Client: The surface my antibody Fv covers is a largely helical patch, with greasy side chains beside an arginine and two glutamates. It belongs to an RNA-binding protein from the Terrabacteria group.

The target: MDKLGKILPQVLRRQPGGGRLLGTQVAVAFRSIIGAEPARLCDEVELRSGTLLVTTSSPALAHQLRLDAETIVERLNGLDLGRRVRALRVRIGRSTVVD

The starting Fv: VH: EVKLLESGPGLVQPSQTLSLTCTVSGFSVTDYGVSWVRQPPGKGLEWIAAIFAGDLELYNSALKSRLSINRDTSKSQVFLKMNSLQTEDTAIYFCTRDENFFLLGYWGPGTMVTVSS VL: DIQMTQSPPSLSASLGDKVTITCQASQDIRKFLAWYQQKPGKAPRQLIRYASKLELGTPSRFSGSGSGRDFSFSISNVASEDIASYYCLQFLGGLTFGAGTKLEIK

Modelled complex:
């Protein structure tokens, strides 16, 4: 594998997790679209079954991402990354849960 | 000061492979995306390819099968390769720094590539 | 694919005129449109981002407006240094330049 974001998709689609590696490119593109500073506030970004799930501890960023969700999905799908994104969902959370 | 400078072969023959280099200074190629844009003589602008942080590579869909883009961080260089050249690939090729995902803020002066027998 | 229809393909103006260039997108691109100036023999220069926000160093006589599908770019008080081609760029879904508008001064 010559680069993290560039993999031989045909081979990967035949194995468990091949769709996950293409979803990794979508997550990288998402981070590039929203910019480096907002991206650092996103603890997790993962594409699952056409839904891009974003976890952030910032309520302000979560609100902004929900407002921009349709636009972000449209931009992602315009990039021809081999996976279609149907929705963006945002969770407010932390890396460690203490209660 | 941000600067970009393209270099390439000038004259190439049809069916050959084009190799272009964008040498940059004043920023790191890991911090900003770099795009290639071309302009045939007397015609408009056409975006070709980009490479972003996280090694995200994006290509114009009409040209994608002939293109590859990569970078060498230690040399502050971005490379564009285009296979199977045709005469309609004759153009000035620019590299440009992406300011915020396809906002093309800084441009090199361009390098002329002529594809001719 | 998002198509950009830019009009007119060329303009001839006198010094001091106001000129207007338009771009129409084939679908709603919100404000994801930029305007570029290319003087003869030079690289393009971004003048306006997000339809109406002037880049640092863009003279205030340049302006942009619009949202959705219809966008306008205007130069007030046209000067000889404005001899250039002007391009819109949509950047919501991929990247598409308009065909360009060549401005000449008579």
């Amino acid at each position: 594998m010559d680069k993290l974001g560039k993999i031989l998709p045909q081979v990967l689609r035949r194995q468990p997790g091949g769709g996950r590696l293409l979803g990794t490119q979508v997550a990288v593109a998402f981070r590039s679209i929203i910019g480096a500073e907002p991206a650092r506030l996103c603890d997790e970004v993962e594409l699952r079954s056409g839904t891009l799930l974003v976890t952030t501890s910032s309520p302000a960023l979560a609100h902004q991402l929900r407002l921009d969700a349709e636009t972000i999905v449209e931009r992602l799908n315009g990039l021809d990354l081999g996976r279609r994104v149907r929705a963006l969902r945002v969770r407010i959370g932390r890396s460690t849960v203490v209660d | 000061e941000v600067k970009l400078l393209e270099s390439g072969p000038g004259l190439v023959q049809p069916s050959q492979t084009l190799s272009l280099t964008c040498t940059v200074s004043g920023f790191s190629v890991t911090d900003y995306g770099v795009s290639w844009v071309r302009q045939p003589p007397g015609k408009g602008l056409e975006w070709i390819a980009a490479i972003f942080a996280g090694d995200l590579e994006l290509y114009n869909s009409a040209l994608k099968s002939r293109l590859s883009i990569n970078r060498d961080t230690s040399k502050s260089q971005v490379f564009l390769k285009m296979n199977s050249l045709q005469t309609e690939d004759t153009a000035i090729y620019f590299c440009t720094r992406d300011e915020n995902f396809f906002l093309l803020g800084y441009w090199g002066p361009g390098t002329m590539v002529t594809v001719s027998s | 694919d998002i198509q950009m229809t830019q009009s007119p393909p060329s303009l001839s103006a006198s010094l001091g005129d106001k000129v207007t260039i338009t771009c129409q997108a084939s679908q709603d691109i919100r404000k994801f449109l930029a305007w570029y100036q290319q003087k003869p023999g030079k690289a393009p220069r971004q003048l306006i981002r997000y339809a109406s926000k002037l880049e640092l160093g863009t003279p205030s006589r340049f302006s942009g407006s619009g949202s959705g599908r219809d966008f306008s770019f205007s130069i007030s008080n046209v000067a000889s240094e404005d001899i250039a081609s002007y391009y819109c760029l949509q950047f919501l879904g991929g990247l598409t330049f308009g065909a360009g508008t060549k401005l000449e001064i008579k």

Consultant: Every structure and effect here is computed rather than measured. Numbering runs sequentially along each chain, not by an antibody scheme. Each candidate is compared with the incumbent, the best design so far.

Client: Heavy-chain Glu57 in CDR-H2 has no steady contact, while light-chain Leu92 in CDR-L3 rests against target Glu74 and Arg75. Does E57P with L92Q sacrifice binding strength?

Consultant: Yes, a great deal of predicted strength is sacrificed, so the start stays. No reliable pose emerges. Proline may distort the loop, or glutamine may cover those long side chains less well than leucine.

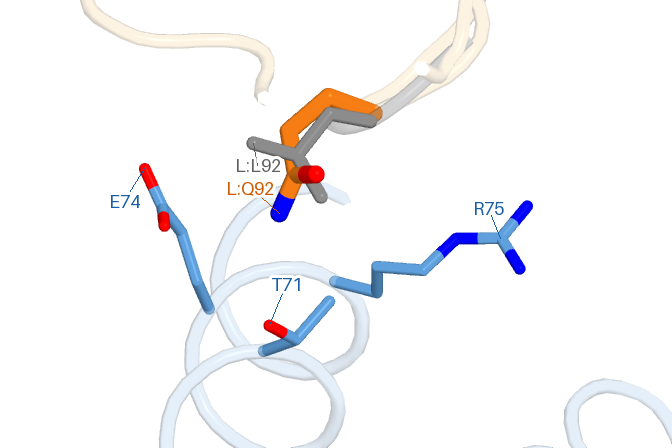
Light-chain L92Q by target Thr71, Glu74 and Arg75, with the old side chain gray, the new one orange and target residues blue. Each close-up shows one of several predicted models, with close polar atoms joined by dashes; the description keeps to bonds found in a majority of the models.

Client: Heavy-chain Ala53 in CDR-H2 grazes target Val28, and light-chain Phe32 in CDR-L1 lies against target Thr71 and Arg75. I only have budget for improvements. Does A53L with F32N qualify?

Consultant: It doesn't; predicted binding goes down. The leucine settles against target Val28, but the asparagine keeps only Arg75, whose hydrogen bond moves from the backbone of light-chain Phe91 to that of heavy-chain Asn100. Losing nonpolar cover may outweigh the added contact.

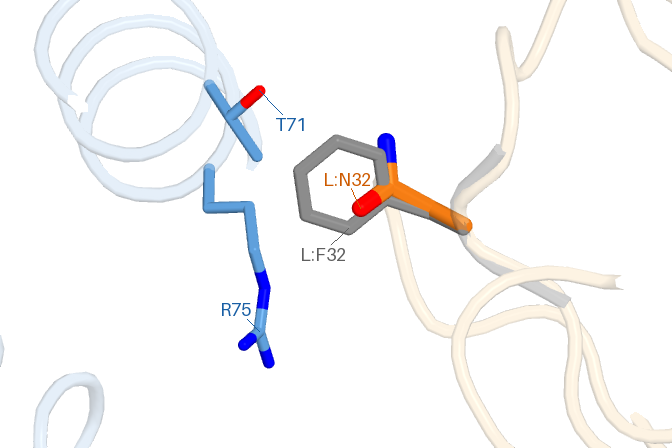
Light-chain F32N beside target Thr71 and Arg75.

Client: Take heavy-chain L58Y with light-chain F32Q and G94F. The leucine brushes target Leu79 and Leu81, the phenylalanine covers Thr71 and Arg75, and the glycine skims Gly78. What would you anticipate?

Consultant: A predicted decline. The placement is too uncertain to read contacts, though two added rings could crowd the interface while glutamine weakens a nonpolar contact.

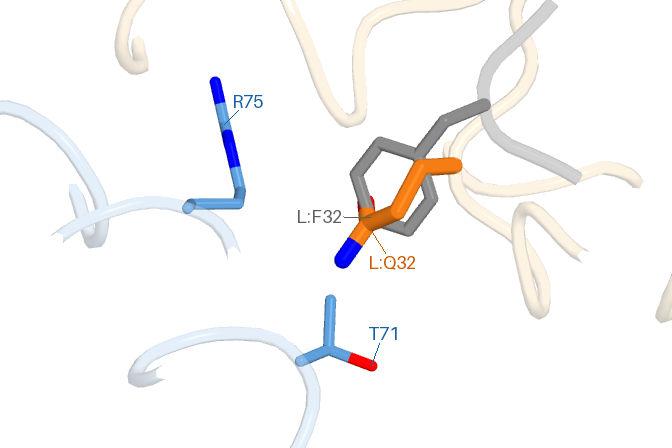
Light-chain F32Q beside target Thr71 and Arg75.

Client: Suppose someone swaps in heavy-chain D55T and L56P with light-chain F32R. The aspartate has no lasting partner, the leucine sits on target Val28 and Ala29, and the phenylalanine on Thr71 and Arg75. An upgrade?

Consultant: No, a severe predicted downgrade, without a trustworthy pose. Proline probably gives up leucine's packing, and the new arginine may repel target Arg75.

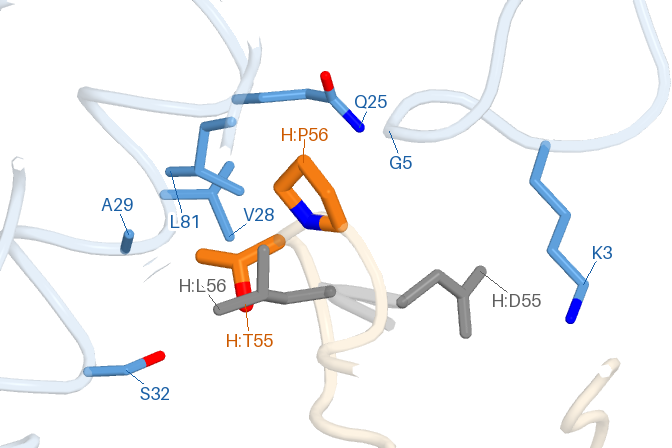
Heavy-chain L56P and D55T, with target residues including Gln25, Val28, Ala29 and Ser32.

Client: Heavy-chain Phe102 in CDR-H3 touches target Leu79. Light-chain Arg30 forms salt bridges with target Glu70 and Glu74 and hydrogen-bonds to Thr71, while light-chain Leu92 meets target Glu74 and Arg75. Would F102Y, R30V and L92I be a gain or a loss?

Consultant: A large predicted loss, with no dependable pose. Valine cannot pair with the glutamates, making R30V my main suspect, though the replacements aren't separated.

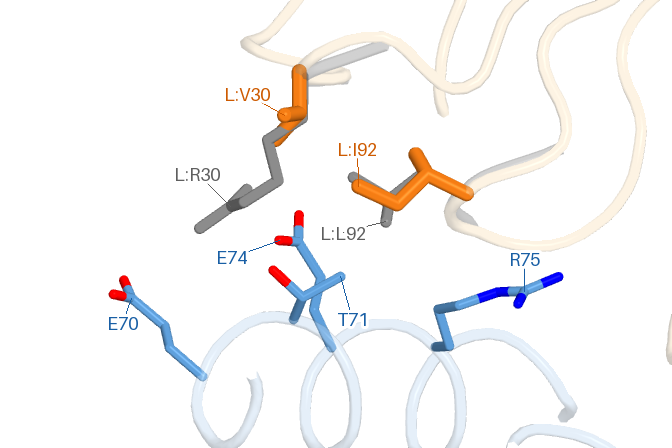
Light-chain L92I and R30V by target Glu70, Thr71, Glu74 and Arg75.

Client: Heavy-chain Phe52 only just reaches target Ser32, and light-chain Phe32 covers target Thr71 and Arg75. If the incumbent acquires F52Y and F32A, which way does binding move?

Consultant: Sharply downward, the prediction says. No clear pose shows why, but alanine is probably too short to replace the ring's packing.

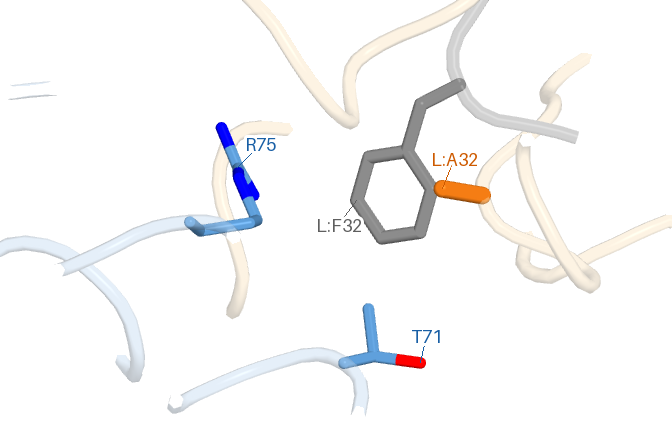
Light-chain F32A beside target Thr71 and Arg75.

Client: Heavy-chain Gly54 grazes target Val28. Heavy-chain Phe101 in CDR-H3 nestles among target Ser32, Ile33, Arg75 and Leu79, its backbone bonded to that arginine. Does G54K with F101K sacrifice strength?

Consultant: Yes, modelled strength falls, and the pose is unresolved. Lysine at heavy-chain 101 would bring positive charge into a partly greasy site beside target Arg75, which is likely costly.

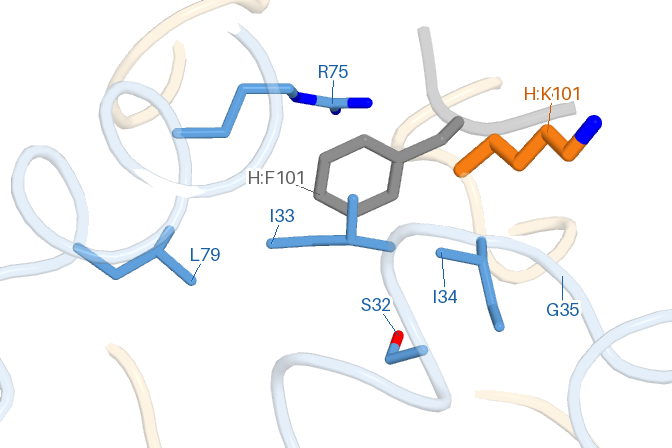
Heavy-chain F101K among target Ser32, Ile33, Arg75 and Leu79.

Client: Heavy-chain Ile51 has no steady contact, heavy-chain Phe52 skims target Ser32, and light-chain Gly94 skims target Gly78. Does combining I51Q, F52W and G94N earn a place in my budget?

Consultant: It doesn't; expected binding drops. There are no reliable contacts to explain it. Tryptophan may be too bulky, or glutamine may unsettle the base of CDR-H2.

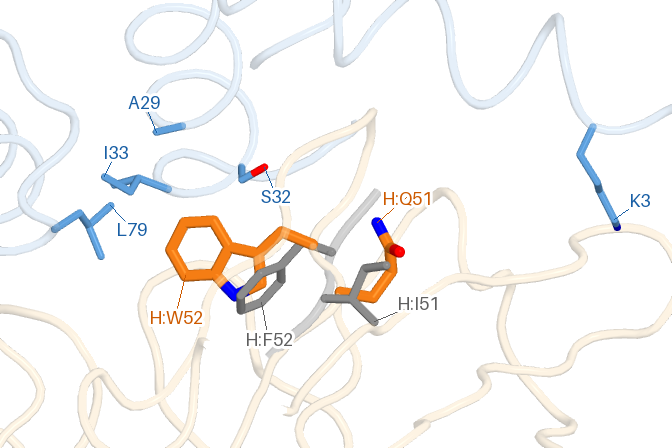
Heavy-chain F52W and I51Q, with target Ala29, Ser32, Ile33 and Leu79.

Client: What would you anticipate from heavy-chain F101W with light-chain F91V? Both phenylalanines bond through their backbones to target Arg75, and the heavy-chain ring also meets target Ser32, Ile33 and Leu79.

Consultant: A computed decline, leaving the start as incumbent. The pose is uncertain, but tryptophan may overfill the space between the target's helices.

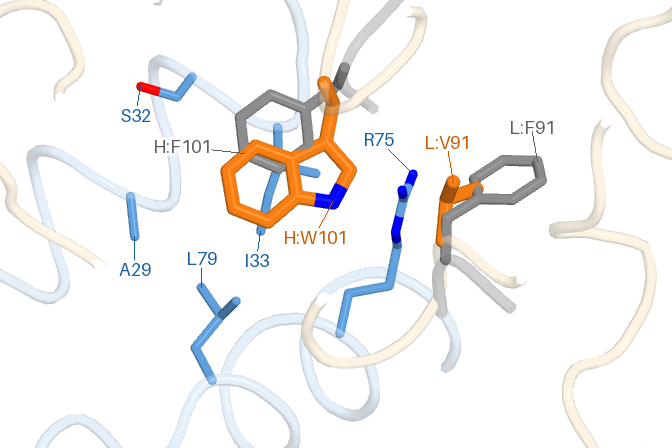
Heavy-chain F101W and light-chain F91V by target Ser32, Ile33, Arg75 and Leu79.

Client: Suppose we swap in heavy-chain F52S and G54E, where the old residues lightly touch target Ser32 and Val28 respectively. Is that an upgrade?

Consultant: Yes, a predicted upgrade, and both carry forward. The binder shifts. The serine has no steady contact, while the glutamate lies against target Val28 and hydrogen-bonds to Ser32. Heavy-chain Phe101 reaches target Ala29, and heavy-chain Asn100 takes over light-chain Phe91's backbone bond to target Arg75. Removing a little-used ring may give the glutamate room to engage.

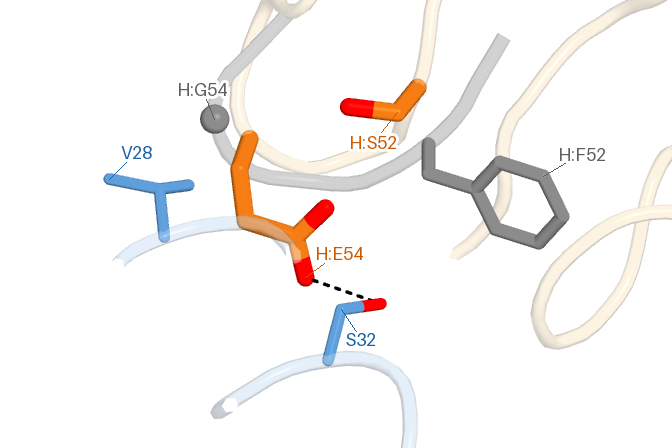
Heavy-chain G54E and F52S beside target Val28 and Ser32.

Client: Heavy-chain Ala53 now has no steady partner, and light-chain Phe32 still covers target Thr71 and Arg75. Would A53F with F32L be a gain or a loss?

Consultant: A predicted gain, giving a new incumbent. The new ring spreads across target Arg31, Ser32, Gly35 and Ala36, where small side chains probably let it approach closely. The leucine keeps both old contacts, suggesting that site needs nonpolar bulk but not necessarily a ring.

As the pose shifts, heavy-chain Asp31 forms a salt bridge with target Arg40, and heavy-chain Asn100 bonds to the backbone of target Ile34. Heavy-chain Glu54 trades its bond to target Ser32 for contact with Arg31. Heavy-chain Leu58 loosens from target Leu79, and light-chain Gln27 loses a bond to target Glu74.

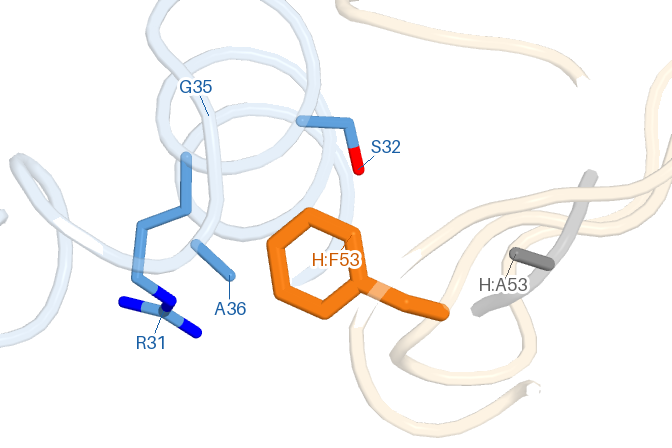
Heavy-chain A53F by target Arg31, Ser32, Gly35 and Ala36.

Client: Heavy-chain Leu58 brushes target Leu79 and Leu81. Heavy-chain Phe101 contacts target Ala29, Ser32, Ile33 and Leu79 and bonds to Arg75. If the incumbent acquires L58I and F101P, where does binding go?

Consultant: Downward, by prediction. Isoleucine gains contact with target Leu79, and proline touches Ile33 and Ile34 while keeping the Arg75 bond. However, the pose moves, and heavy-chain Asn100 loses its hydrogen bonds to target Ile33, Ile34 and Arg75. Proline's rigid backbone may pull its neighbor out of position.

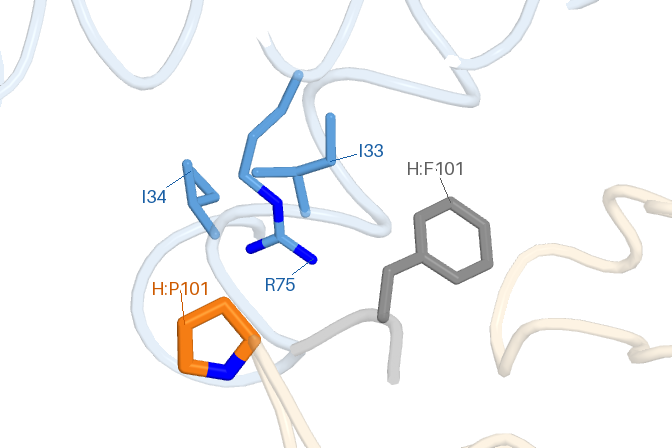
Heavy-chain F101P by target Ile33, Ile34 and Arg75.

Client: Heavy-chain Ser52 grazes target Val28 and Ser32. Heavy-chain Asn100 makes those three hydrogen bonds and leans on target Ile33. Does S52Q with N100F sacrifice strength?

Consultant: Yes, predicted strength falls steeply. The glutamine merely skims target Ser32. The phenylalanine meets target Ile34 and Gly35, but a ring cannot reproduce the amide's bonds to their stretch of backbone, which probably matters. The shifted pose also costs contacts with target Arg31, Ala29 and Gly78.

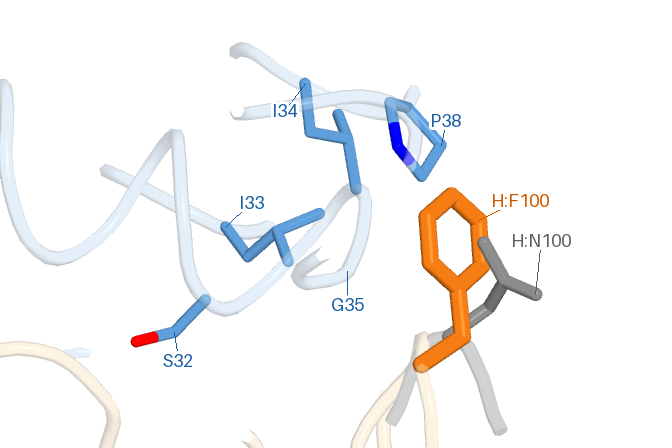
Heavy-chain N100F by target Ser32, Ile33, Ile34 and Gly35.

Client: Consider heavy-chain S52E and F53L with light-chain G93D. The serine brushes target Val28 and Ser32, the ring covers Arg31, Ser32, Gly35 and Ala36, and the glycine grazes Gly78. Does this candidate qualify for my budget?

Consultant: It doesn't; computed binding goes far down. Neither acid finds a firm partner, and leucine scarcely reaches target Val28 and Ser32. The binder shifts, losing heavy-chain Glu54's packing against target Arg31 and heavy-chain Asn100's bonds to the target backbone. Leucine seems a poor substitute for the broad ring, though the unpaired charges may also hurt.

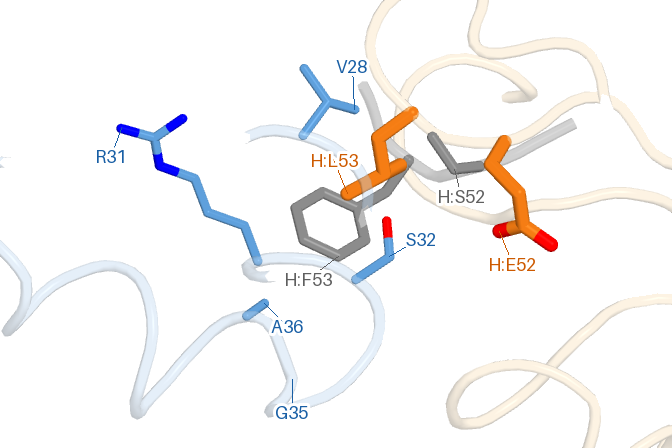
Heavy-chain F53L and S52E by target Val28, Arg31, Ser32, Gly35 and Ala36.

Client: Heavy-chain Glu54 lies against target Arg31 in a salt bridge. In CDR-L3, light-chain Phe91 skims target Arg75, and light-chain Gly94 bonds backbone to backbone with target Gly78. What do you anticipate from E54D, F91S and G94L?

Consultant: A predicted improvement, and all three are kept. In the shifted pose, aspartate retains the salt bridge and touches target Val28. The serine's backbone bonds to target Arg75, while leucine keeps the Gly78 bond and joins heavy-chain Leu58 against target Leu79. These gains may outweigh heavy-chain Asn100 losing its bonds to the target backbone and heavy-chain Phe101 leaving target Ala29. No single replacement can take the credit.

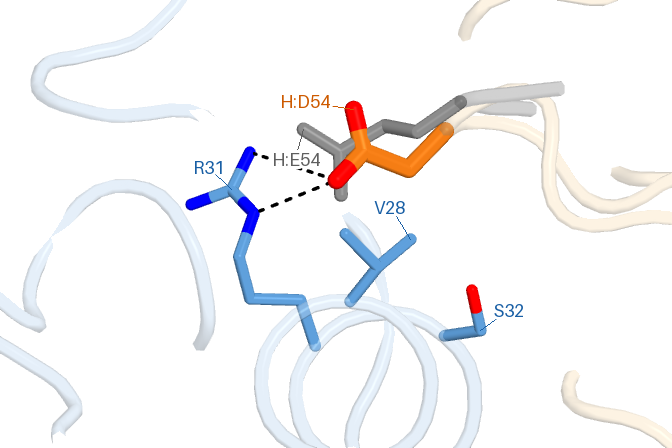
Heavy-chain E54D by target Val28, Arg31 and Ser32.

Client: Heavy-chain Phe101 now rests on target Ser32 and bonds to Arg75, which heavy-chain Phe102 only brushes. Suppose someone swaps in F101L and F102S. Is that an upgrade?

Consultant: Yes, a modelled upgrade, and both carry forward. Leucine keeps the same contacts and serine remains peripheral, so the contacts don't explain the gain.

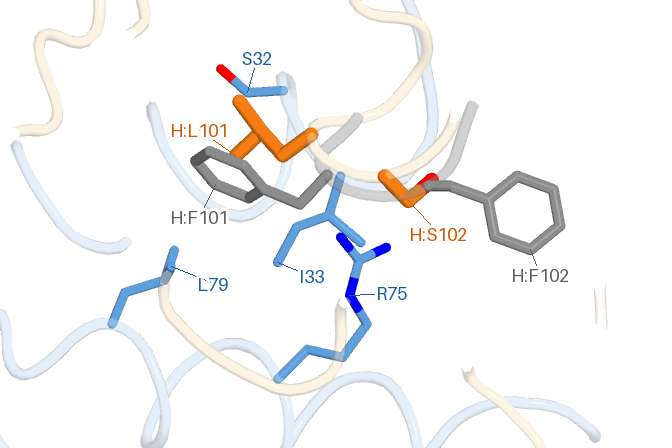
Heavy-chain F101L and F102S by target Ser32, Ile33, Arg75 and Leu79.

Client: Which design is best overall?

Consultant: That one, with a confidently modelled interface and far better predicted binding than the start. It carries heavy-chain F52S, A53F, G54D, F101L and F102S, plus light-chain F32L, F91S and G94L.

Its sequence: VH: EVKLLESGPGLVQPSQTLSLTCTVSGFSVTDYGVSWVRQPPGKGLEWIAAISFDDLELYNSALKSRLSINRDTSKSQVFLKMNSLQTEDTAIYFCTRDENLSLLGYWGPGTMVTVSS VL: DIQMTQSPPSLSASLGDKVTITCQASQDIRKLLAWYQQKPGKAPRQLIRYASKLELGTPSRFSGSGSGRDFSFSISNVASEDIASYYCLQSLGLLTFGAGTKLEIK

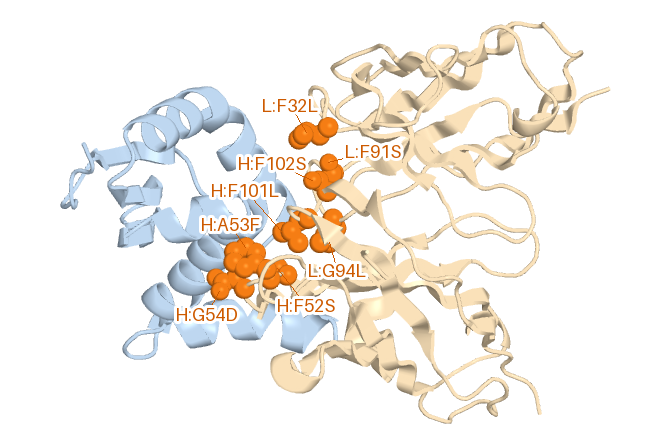
The whole final complex, with the target pale blue, the binder pale orange and side chains that differ from the start as orange spheres.

Client: What does this target want from a binder?

Consultant: The predictions favor nonpolar packing flanked by complementary charges. Heavy-chain Asp31 and Asp54 pair with target Arg40 and Arg31, and light-chain Arg30 with target Glu70 and Glu74. Target Arg75 takes backbone hydrogen bonds from heavy-chain Asn100 and Leu101 and light-chain Ser91.

On the heavy chain, they favor a small serine at 52, which ends up bonded to target Ser32, a ring at 53, and leucines at 56 and 58 for target Val28, Ala29 and Leu79. On the light chain, leucines at 32 and 92 suit the stems of target Arg75 and Glu74.

They discourage polar or tiny residues at light-chain 32, removing light-chain Arg30, bulk at heavy-chain 52 or 100, lysine or tryptophan at heavy-chain 101, and proline at heavy-chain 56, 57 or 101. Every candidate combines replacements, so each preference remains an inference.